# Editing a nanobody against LSm1

The starting design is a nanobody modelled against the U6 snRNA-associated Sm-like protein LSm1 from Hamiltosporidium.

Target sequence: MNNNENVLGTTDFEEFLDKEIVIMLWDGRQIYGILRSFDQYNSITIQNTREIYIHEKLYSEKDIGLVIVRGENIILLGTYKGFLNNFNKMDYLKFCEMTSAIKS

Starting nanobody: QVKLQQSGGGLVQPGGSLRLSCAASESMSSFFLHGWYRQAPGNQRELVATILSDGRTRYADSVKGRFTISRDNAKNTVYLQMNNLEPGDTAVYYCNLGKPVGELLFEDYWGQGTQVTVSS

A model of the two together, with the target as the first chain:
């Protein structure tokens, strides 16, 4: 039986190959990039990967390049459908300064 | 704006217990991720426990079997029950709630932090 659900982050990676995907990780990181490979141990390789940060209507991102993610660390995975277009992008350093002040 | 109010920390001897609370200013149903992080002096913030709206949980290896995360939706509160506390559990504990803001994207909200000190 195939499990095609993104909540498991397991054997259904084939449908996402060469597509821009969004991933939420158990440690709270959310990233997007192009899925390039997966293996039998549920590790995936993602190209042009960006880590995403959101505050209200603003977002920022940090380029983290080519990354390998273990499937066990994935909470959700799905196709990126352009929803960041509804947010205003901010410079990463400025975003970090702003959000540090809010948290303090 | 979402506000998170933490309580329940303090000083305790090794082997003791504490329960941390994190009350949200809006319904728990607004959030998908409900978690606790901790940061000891000189260390990076680390995940302690997370519970998702679909019931999945994850615990740091160092706290498995000793800590339990739970939610009370009627009180809009997330709890961390900490048993058999060790000096290594000494840290500031932060609650973190993730609110959906788009397909598969979330905005994080953080509590103010609660000091937990375990000393003999």
């Amino acid at each position: 039986m195939n499990n095609n659900e993104n909540v498991l982050g397991t054997t259904d990676f084939e449908e996402f190959l060469d597509k821009e995907i969004v991933i939420m990780l158990w440690d709270g990181r959310q990233i997007y990039g192009i899925l390039r490979s997966f293996d039998q141990y549920n590790s995936i390789t993602i190209q042009n990967t960006r880590e995403i940060y959101i505050h209200e209507k603003l977002y920022s991102e940090k380029d983290i390049g080519l990354v390998i993610v273990r499937g066990e660390n994935i909470i959700l995975l799905g196709t990126y459908k352009g929803f960041l277009n509804n947010f205003n992008k901010m410079d990463y350093l400025k975003f970090c300064e702003m959000t540090s002040a809010i948290k303090s | 704006q979402v506000k998170l109010q933490q309580s329940g920390g303090g000083l305790v001897q090794p082997g003791g217990s504490l329960r941390l609370s994190c009350a949200a200013s809006e319904s728990m149903s607004s959030f998908f991720l409900h978690g606790w992080y901790r940061q000891a002096p000189g260390n990076q913030r680390e995940l302690v426990a997370t519970i998702l709206s679909d019931g999945r949980t994850r615990y740091a290896d160092s706290v498995k079997g000793r800590f339990t995360i739970s939610r009370d939706n009627a009180k809009n509160t997330v709890y961390l029950q900490m048993n058999n506390l060790e000096p290594g559990d000494t840290a500031v504990y932060y609650c973190n709630l993730g609110k959906p803001v788009g397909e598969l994207l979330f905005e994080d909200y953080w509590g103010q932090g609660t000091q937990v000190t375990v000393s003999s």

Numbering is sequential along each chain, with no antibody scheme applied. All structures and binding changes here are computed predictions, not experimental observations.

The nanobody's CDR2 gathers around target Trp26, while CDR1 touches target Met24, Ile75 and Leu76. CDR3 lies across a largely hydrophobic surface that includes target Val22, Ile54, Leu76 and Phe83, and framework residues reach target Asp27 and Lys103.

Each variant carries edits to the nanobody and is compared with the template, the best design so far.

## 1. F32Y and T50D

Q: What do F32Y in CDR1 and T50D in CDR2 do?

A: The calculation strongly disfavors them and finds no reliable pose. In the template, Phe32 rests against target Ile75 and Leu76, and Thr50 against target Trp26. Adding a hydroxyl and a charge beside these nonpolar groups may be costly, since buried polar atoms need partners.

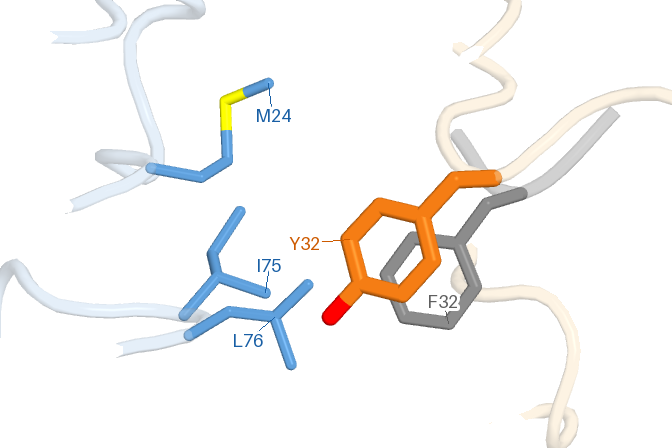
F32Y laid onto the template's pose near target Met24, Ile75 and Leu76, with the old side chain gray, the new one orange and target residues blue. The close-ups each come from a single predicted structure, whose polar contacts are dashed; a bond that most other predictions lack is treated as absent in the text.

## 2. R58S and F106W

Q: How does R58S in CDR2 fare with F106W in CDR3?

A: A large loss is predicted, and the placement becomes uncertain. Arg58 lies against target Trp26 and hydrogen-bonds to target Asn73 and the Glu72 backbone, a reach serine probably cannot match. Tryptophan may also crowd the space Phe106 fills beside target Met24 and Leu76.

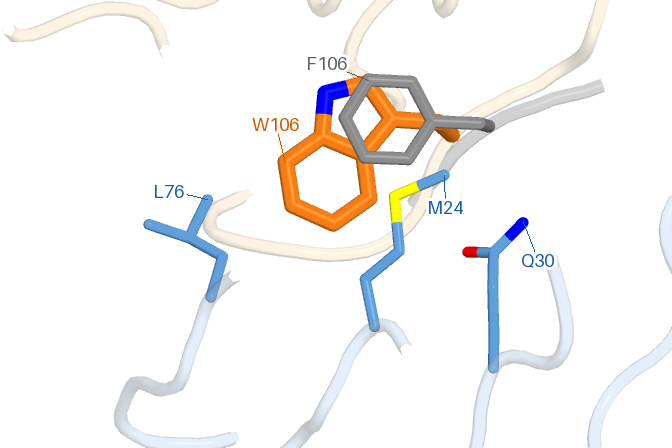
F106W with target Met24, Gln30 and Leu76.

## 3. R56V and E103D

Q: What follows from R56V in CDR2 and E103D in CDR3?

A: They are predicted to impair binding severely, leaving no dependable pose. Arg56 touches target Trp26, and Glu103 touches target Phe83. Both replacements are shorter and may meet those rings poorly, though their effects cannot be separated.

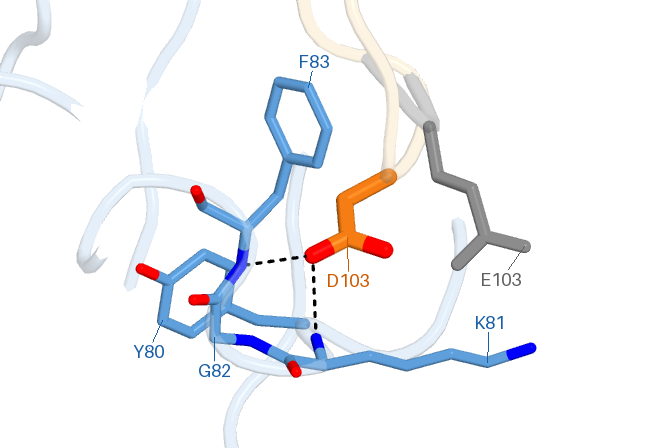
E103D with target Tyr80, Lys81, Gly82 and Phe83.

## 4. E103K and L105N

Q: How do the CDR3 edits E103K and L105N compare with the template?

A: They are heavily disfavored by the calculation, which settles on no clear pose. Leu105 sits among target Ile54, Phe83 and Leu84, an oily setting that seems ill suited to asparagine's amide. The charge reversal beside target Phe83 may also contribute.

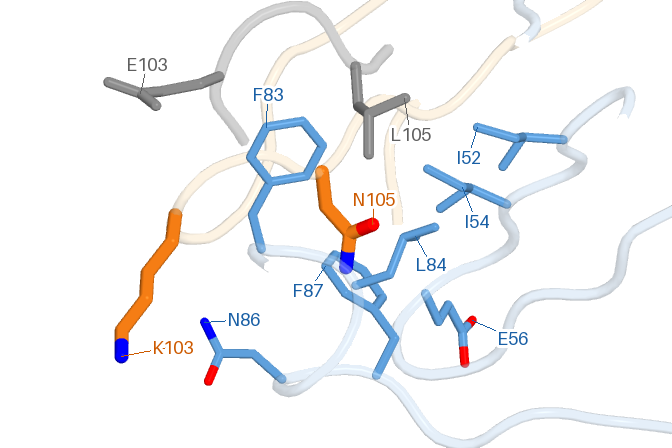
L105N and E103K laid onto the template's pose near target Ile54, Phe83 and Leu84.

## 5. R56V and R58L

Q: What happens with R56V and R58L together in CDR2?

A: The result is a large predicted loss, without a trustworthy pose. Both arginines lie against target Trp26, where positive charge could interact well with the aromatic ring. Valine and leucine offer no charge, and leucine cannot reproduce Arg58's hydrogen bonds to target Glu72 and Asn73.

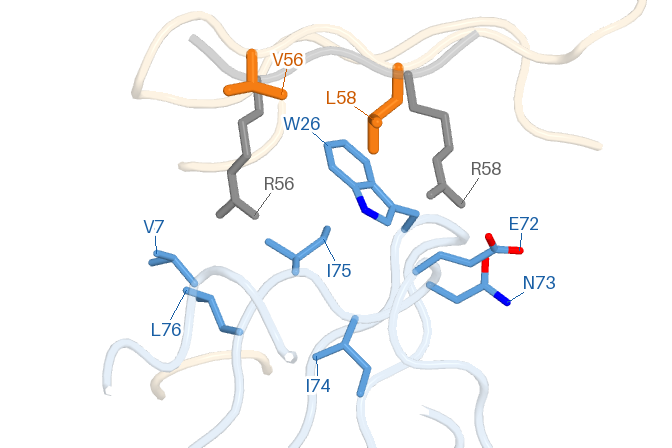
R58L and R56V laid onto the template's pose near target Trp26, Glu72 and Asn73.

## 6. G102A and E103P

Q: What is the effect of G102A and E103P in CDR3?

A: The pair is predicted to improve binding and becomes the template. Gly102 has no lasting target contact, whereas Ala102 meets target Phe83, and Pro103 keeps the glutamate's contact with that ring. The added nonpolar surface probably helps, and both residues may stiffen the loop.

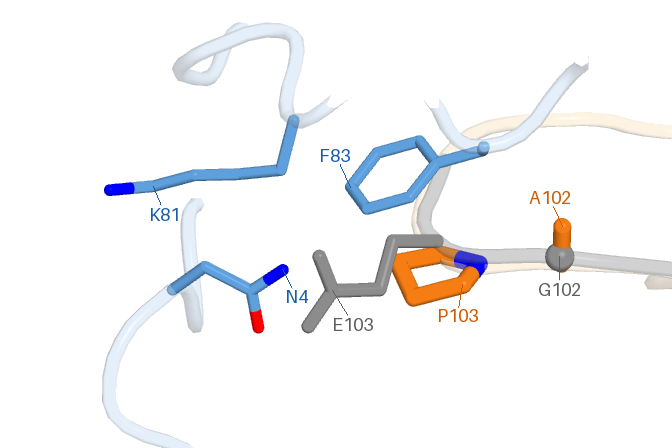
E103P and G102A with target Asn4, Lys81 and Phe83.

## 7. R58Y and V101L

Q: How does the model treat R58Y in CDR2 with V101L in CDR3?

A: It predicts a steep loss and cannot place the variant confidently. Tyrosine could cover target Trp26 but is unlikely to replace Arg58's hydrogen bonds. Leucine may also fit less neatly than Val101 against target Ile54 and Phe87.

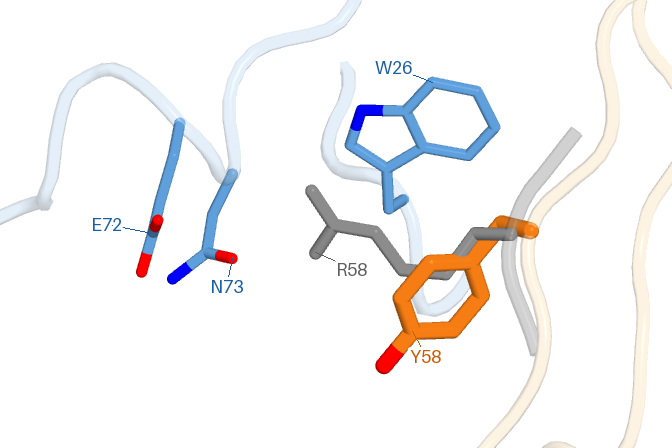
R58Y laid onto the template's pose near target Trp26, Glu72 and Asn73.

## 8. F32L and F106I

Q: What comes of F32L in CDR1 and F106I in CDR3?

A: They are predicted to impair binding greatly. Leu32 touches target Met24 in place of Ile75 and Leu76. Ile106 keeps target Met24 and the backbone hydrogen bond to target Gln30 but loses Leu76, and the nanobody's Val101 leaves target Ile54. Removing both rings plausibly leaves the patch around Leu76 too thinly covered.

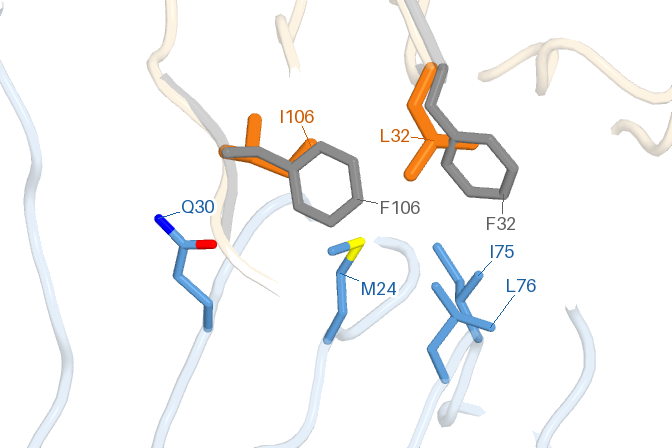
F106I and F32L with target Met24, Gln30, Ile75 and Leu76.

## 9. T57I and L104I

Q: What do T57I in CDR2 and L104I in CDR3 bring?

A: They bring a predicted gain, and both are carried forward. Ile104 retains the leucine's contacts with target Val22, Leu76 and Gly78 and adds Ile23 and Leu77, suggesting a better fit to these strands. Position 57 only grazes target Trp26 before and after, but neither edit is tested alone.

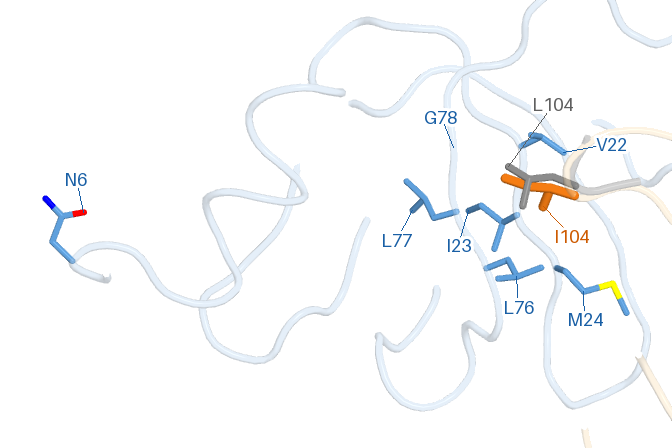
L104I with target Val22, Ile23, Leu76, Leu77 and Gly78.

## 10. R58Y and E107T

Q: How does R58Y fare alongside E107T in CDR3?

A: The calculation disfavors this variant. Tyr58 stays against target Trp26 but lacks the hydrogen bonds to target Glu72 and Asn73, a plausible cost. Thr107 keeps the bond to the target's Glu56 backbone while giving up the glutamate's contacts with target Ile54 and His55.

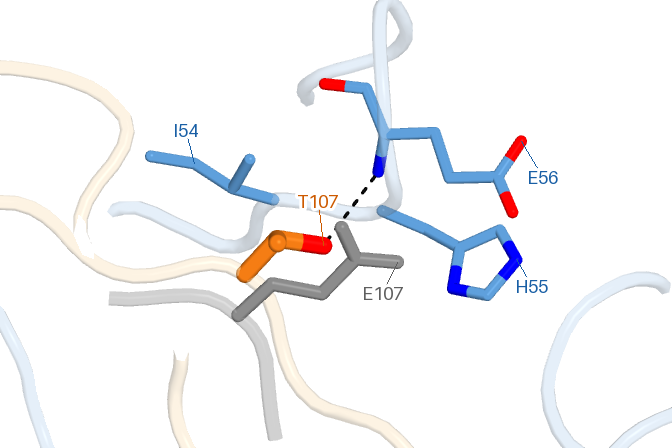
E107T with target Ile54, His55 and Glu56.

## 11. L52P and F106Y

Q: What results from L52P in CDR2 and F106Y in CDR3?

A: Predicted binding falls sharply, and no convincing pose emerges. Leu52 bridges target Trp26 and Ile75; proline has less reach and may distort the backbone. Tyrosine at 106 also brings a hydroxyl toward the nonpolar target residues Met24 and Leu76.

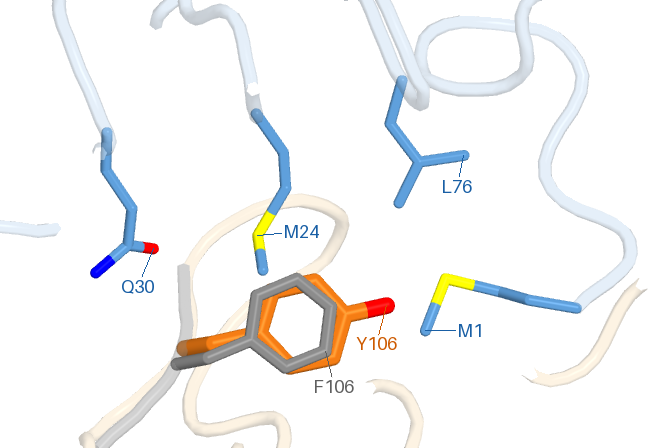
F106Y with target Met24, Gln30 and Leu76.

## 12. R58W and P103L

Q: What about R58W in CDR2 with P103L in CDR3?

A: The pair is strongly disfavored by the calculation, with the pose left unresolved. Tryptophan lacks arginine's charge and probably cannot make the same bonds to target Glu72 and Asn73. Leucine could still touch target Phe83, but it gives up proline's rigidity.

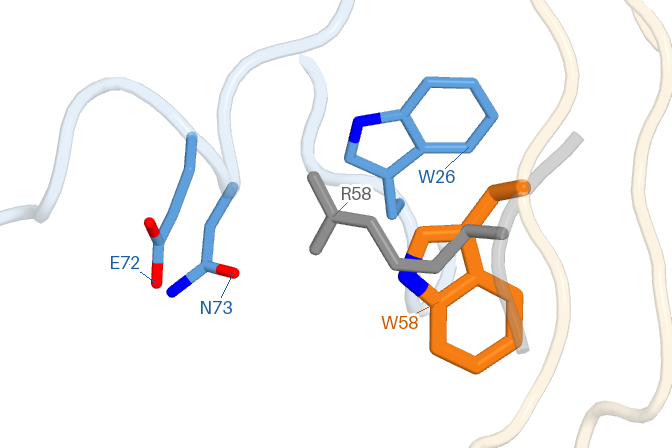
R58W with target Trp26, Glu72 and Asn73.

## 13. F106L and E107S

Q: How do the neighboring CDR3 edits F106L and E107S perform?

A: They are favored by the calculation and enter the template. Leu106 keeps target Met24 and the backbone bond to target Gln30 but loses Leu76. Ser107 retains only the bond to the target's Glu56 backbone.

Elsewhere, the nanobody's Phe32 and Ile104 gain target Met24 as Leu33 loses it, Ile104 leaves target Gly78, and framework Arg45 meets target Ile102. Since the edited residues themselves lose contacts, the benefit may come from this repacking.

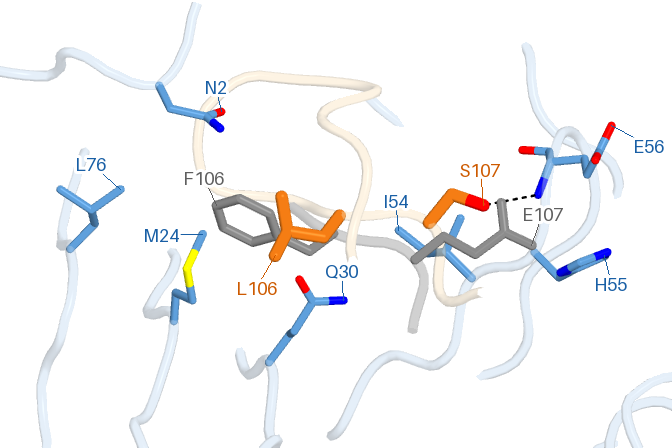
F106L and E107S with target Met24, Gln30, Ile54, His55, Glu56 and Leu76.

## 14. R56L and L106F

Q: What happens when R56L in CDR2 accompanies L106F in CDR3?

A: A large loss is predicted, and the pose shifts. Leu56 still touches target Trp26 but lacks the hydrogen bond that Arg56 makes in this template to the target's Ile75 backbone. Phe106 adds packing against target Gln30, yet the nanobody's Arg45, Thr50 and Ile104 lose target Ile102, Trp26 and Met24, respectively. Earlier templates accommodate Phe106, so the missing arginine is a reasonable suspect.

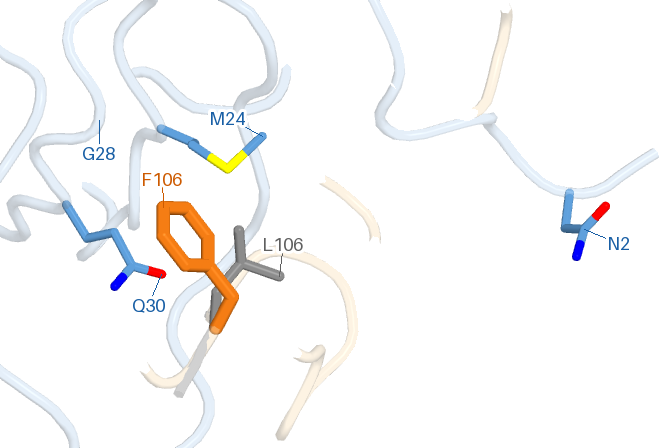
L106F with target Met24, Gly28 and Gln30.

## 15. I104T and L106M

Q: Where do the CDR3 edits I104T and L106M leave the design?

A: They are predicted to impair binding. The smaller, more polar Thr104 keeps target Val22, Ile23 and Leu76 but loses Met24 and Leu77, while Met106 preserves the leucine's contacts. The nanobody's Phe32 and Leu105 lose target Met24 and Ile52, respectively. Framework contacts rearrange, putting Arg45 near the like-charged target Lys103. Thinner hydrophobic packing may explain the outcome.

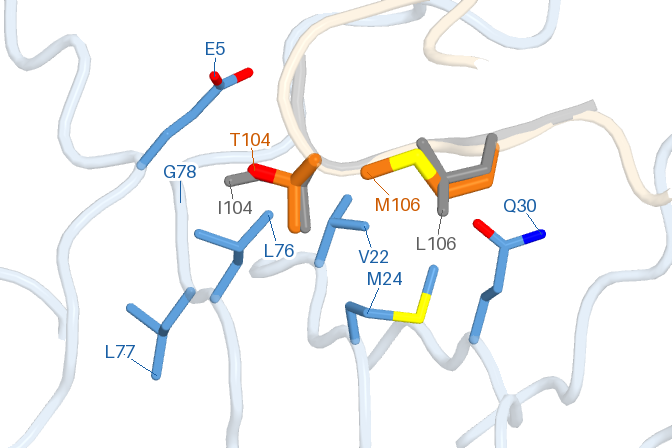
I104T and L106M with target Val22, Met24, Gln30, Leu76 and Leu77.

## 16. L105Y and D108N

Q: What do L105Y and D108N do in CDR3?

A: They produce a predicted loss. Tyr105 trades target Gln30 and Ile52 for Tyr80 and Phe83, while Asn108 keeps the aspartate's backbone bonds to target Ile54 and His55. The framework gains contact with target Asp27, but the nanobody's Val101 loses target Ile54, and Ile104 loses target Ile23 and Met24. The bulky ring may be displacing its neighbors.

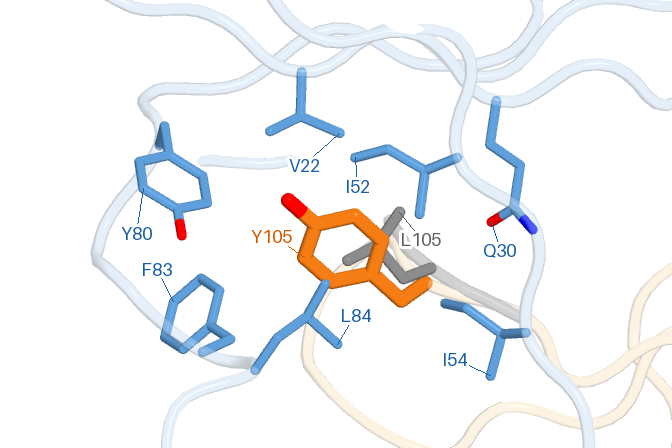
L105Y with target Val22, Gln30, Ile52, Ile54, Tyr80, Phe83 and Leu84.

## 17. R56V and V101D

Q: How does R56V in CDR2 fare with V101D in CDR3?

A: The calculation disfavors them by a wide margin and yields no secure pose. Valine cannot supply Arg56's side-chain bond to the target's Ile75 backbone. Aspartate puts a charge where Val101 meets target Ile54 and Phe87, probably a poor match.

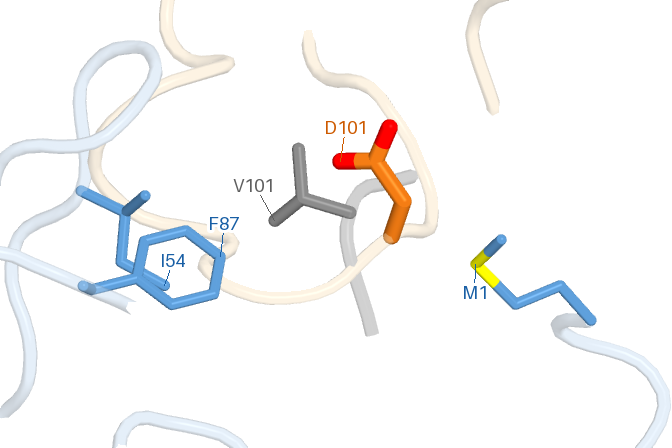
V101D laid onto the template's pose near target Ile54 and Phe87.

## 18. P100F and D108S

Q: What changes with P100F and D108S in CDR3?

A: The pair is predicted to improve binding, and both edits are kept. Pro100 only brushes target Met1, whereas Phe100 lies against target Met24 and Leu76. Ser108 preserves the backbone bonds to target Ile54 and His55. The nanobody's Arg45 gains a hydrogen bond to the target's Ile102 backbone, while Leu105 loses target Ile52. The new aromatic packing is a plausible benefit, though it is not isolated.

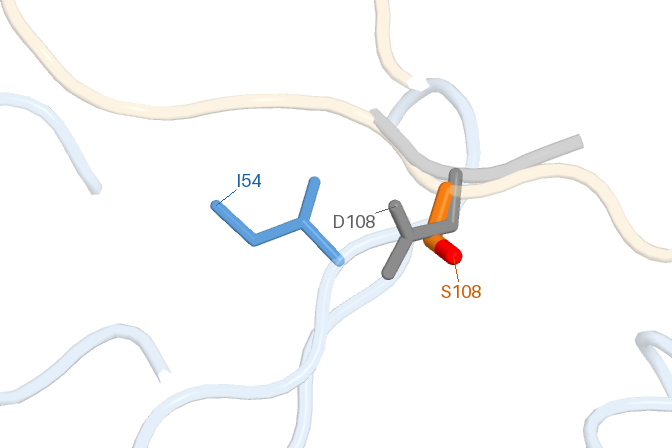
D108S with target Ile54.

## The resulting design

The best design overall carries T57I, P100F, G102A, E103P, L104I, F106L, E107S and D108S. The calculation favors it strongly over the start and models its interface with confidence.

Final nanobody: QVKLQQSGGGLVQPGGSLRLSCAASESMSSFFLHGWYRQAPGNQRELVATILSDGRIRYADSVKGRFTISRDNAKNTVYLQMNNLEPGDTAVYYCNLGKFVAPILLSSYWGQGTQVTVSS

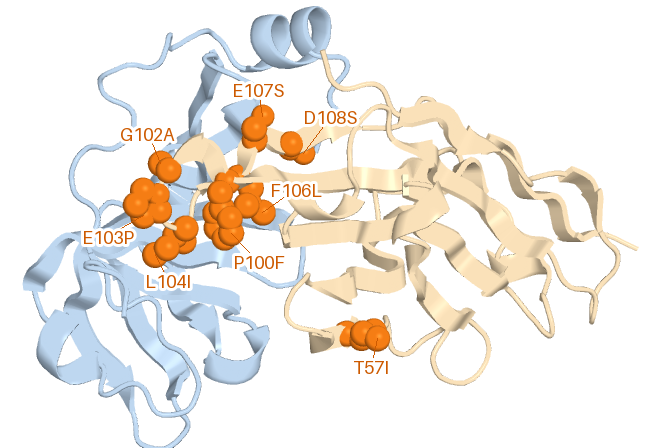
The final complex, with the target pale blue, the nanobody pale orange and side chains that differ from the start as orange spheres.

## What this target wants from a binder

The predictions favor close hydrophobic coverage of the target's strands. The nanobody's Phe32 and Phe100 cover target Met24 and Leu76, with Leu106 also on Met24 and Ile104 along Val22, Ile23 and Leu76 to Gly78. Aliphatic Val101 and Leu105 suit the surface around target Ile54, while compact Ala102 and Pro103 suit target Phe83.

Around target Trp26, the calculation favors keeping the nanobody's Thr50, Leu52, Arg56 and Arg58. The arginines combine packing on the ring with hydrogen bonds to target Glu72, Asn73 and Ile75, and every variant replacing either is disfavored. Serine appears sufficient at nanobody positions 107 and 108, where the bonds to target Ile54, His55 and Glu56 all involve backbone atoms.

The predictions argue against polar or charged side chains at nanobody positions 101, 104 and 105, tyrosine or tryptophan at 106, and replacing Phe32 or Leu52. Because the edits come in pairs, each single-position preference remains an inference.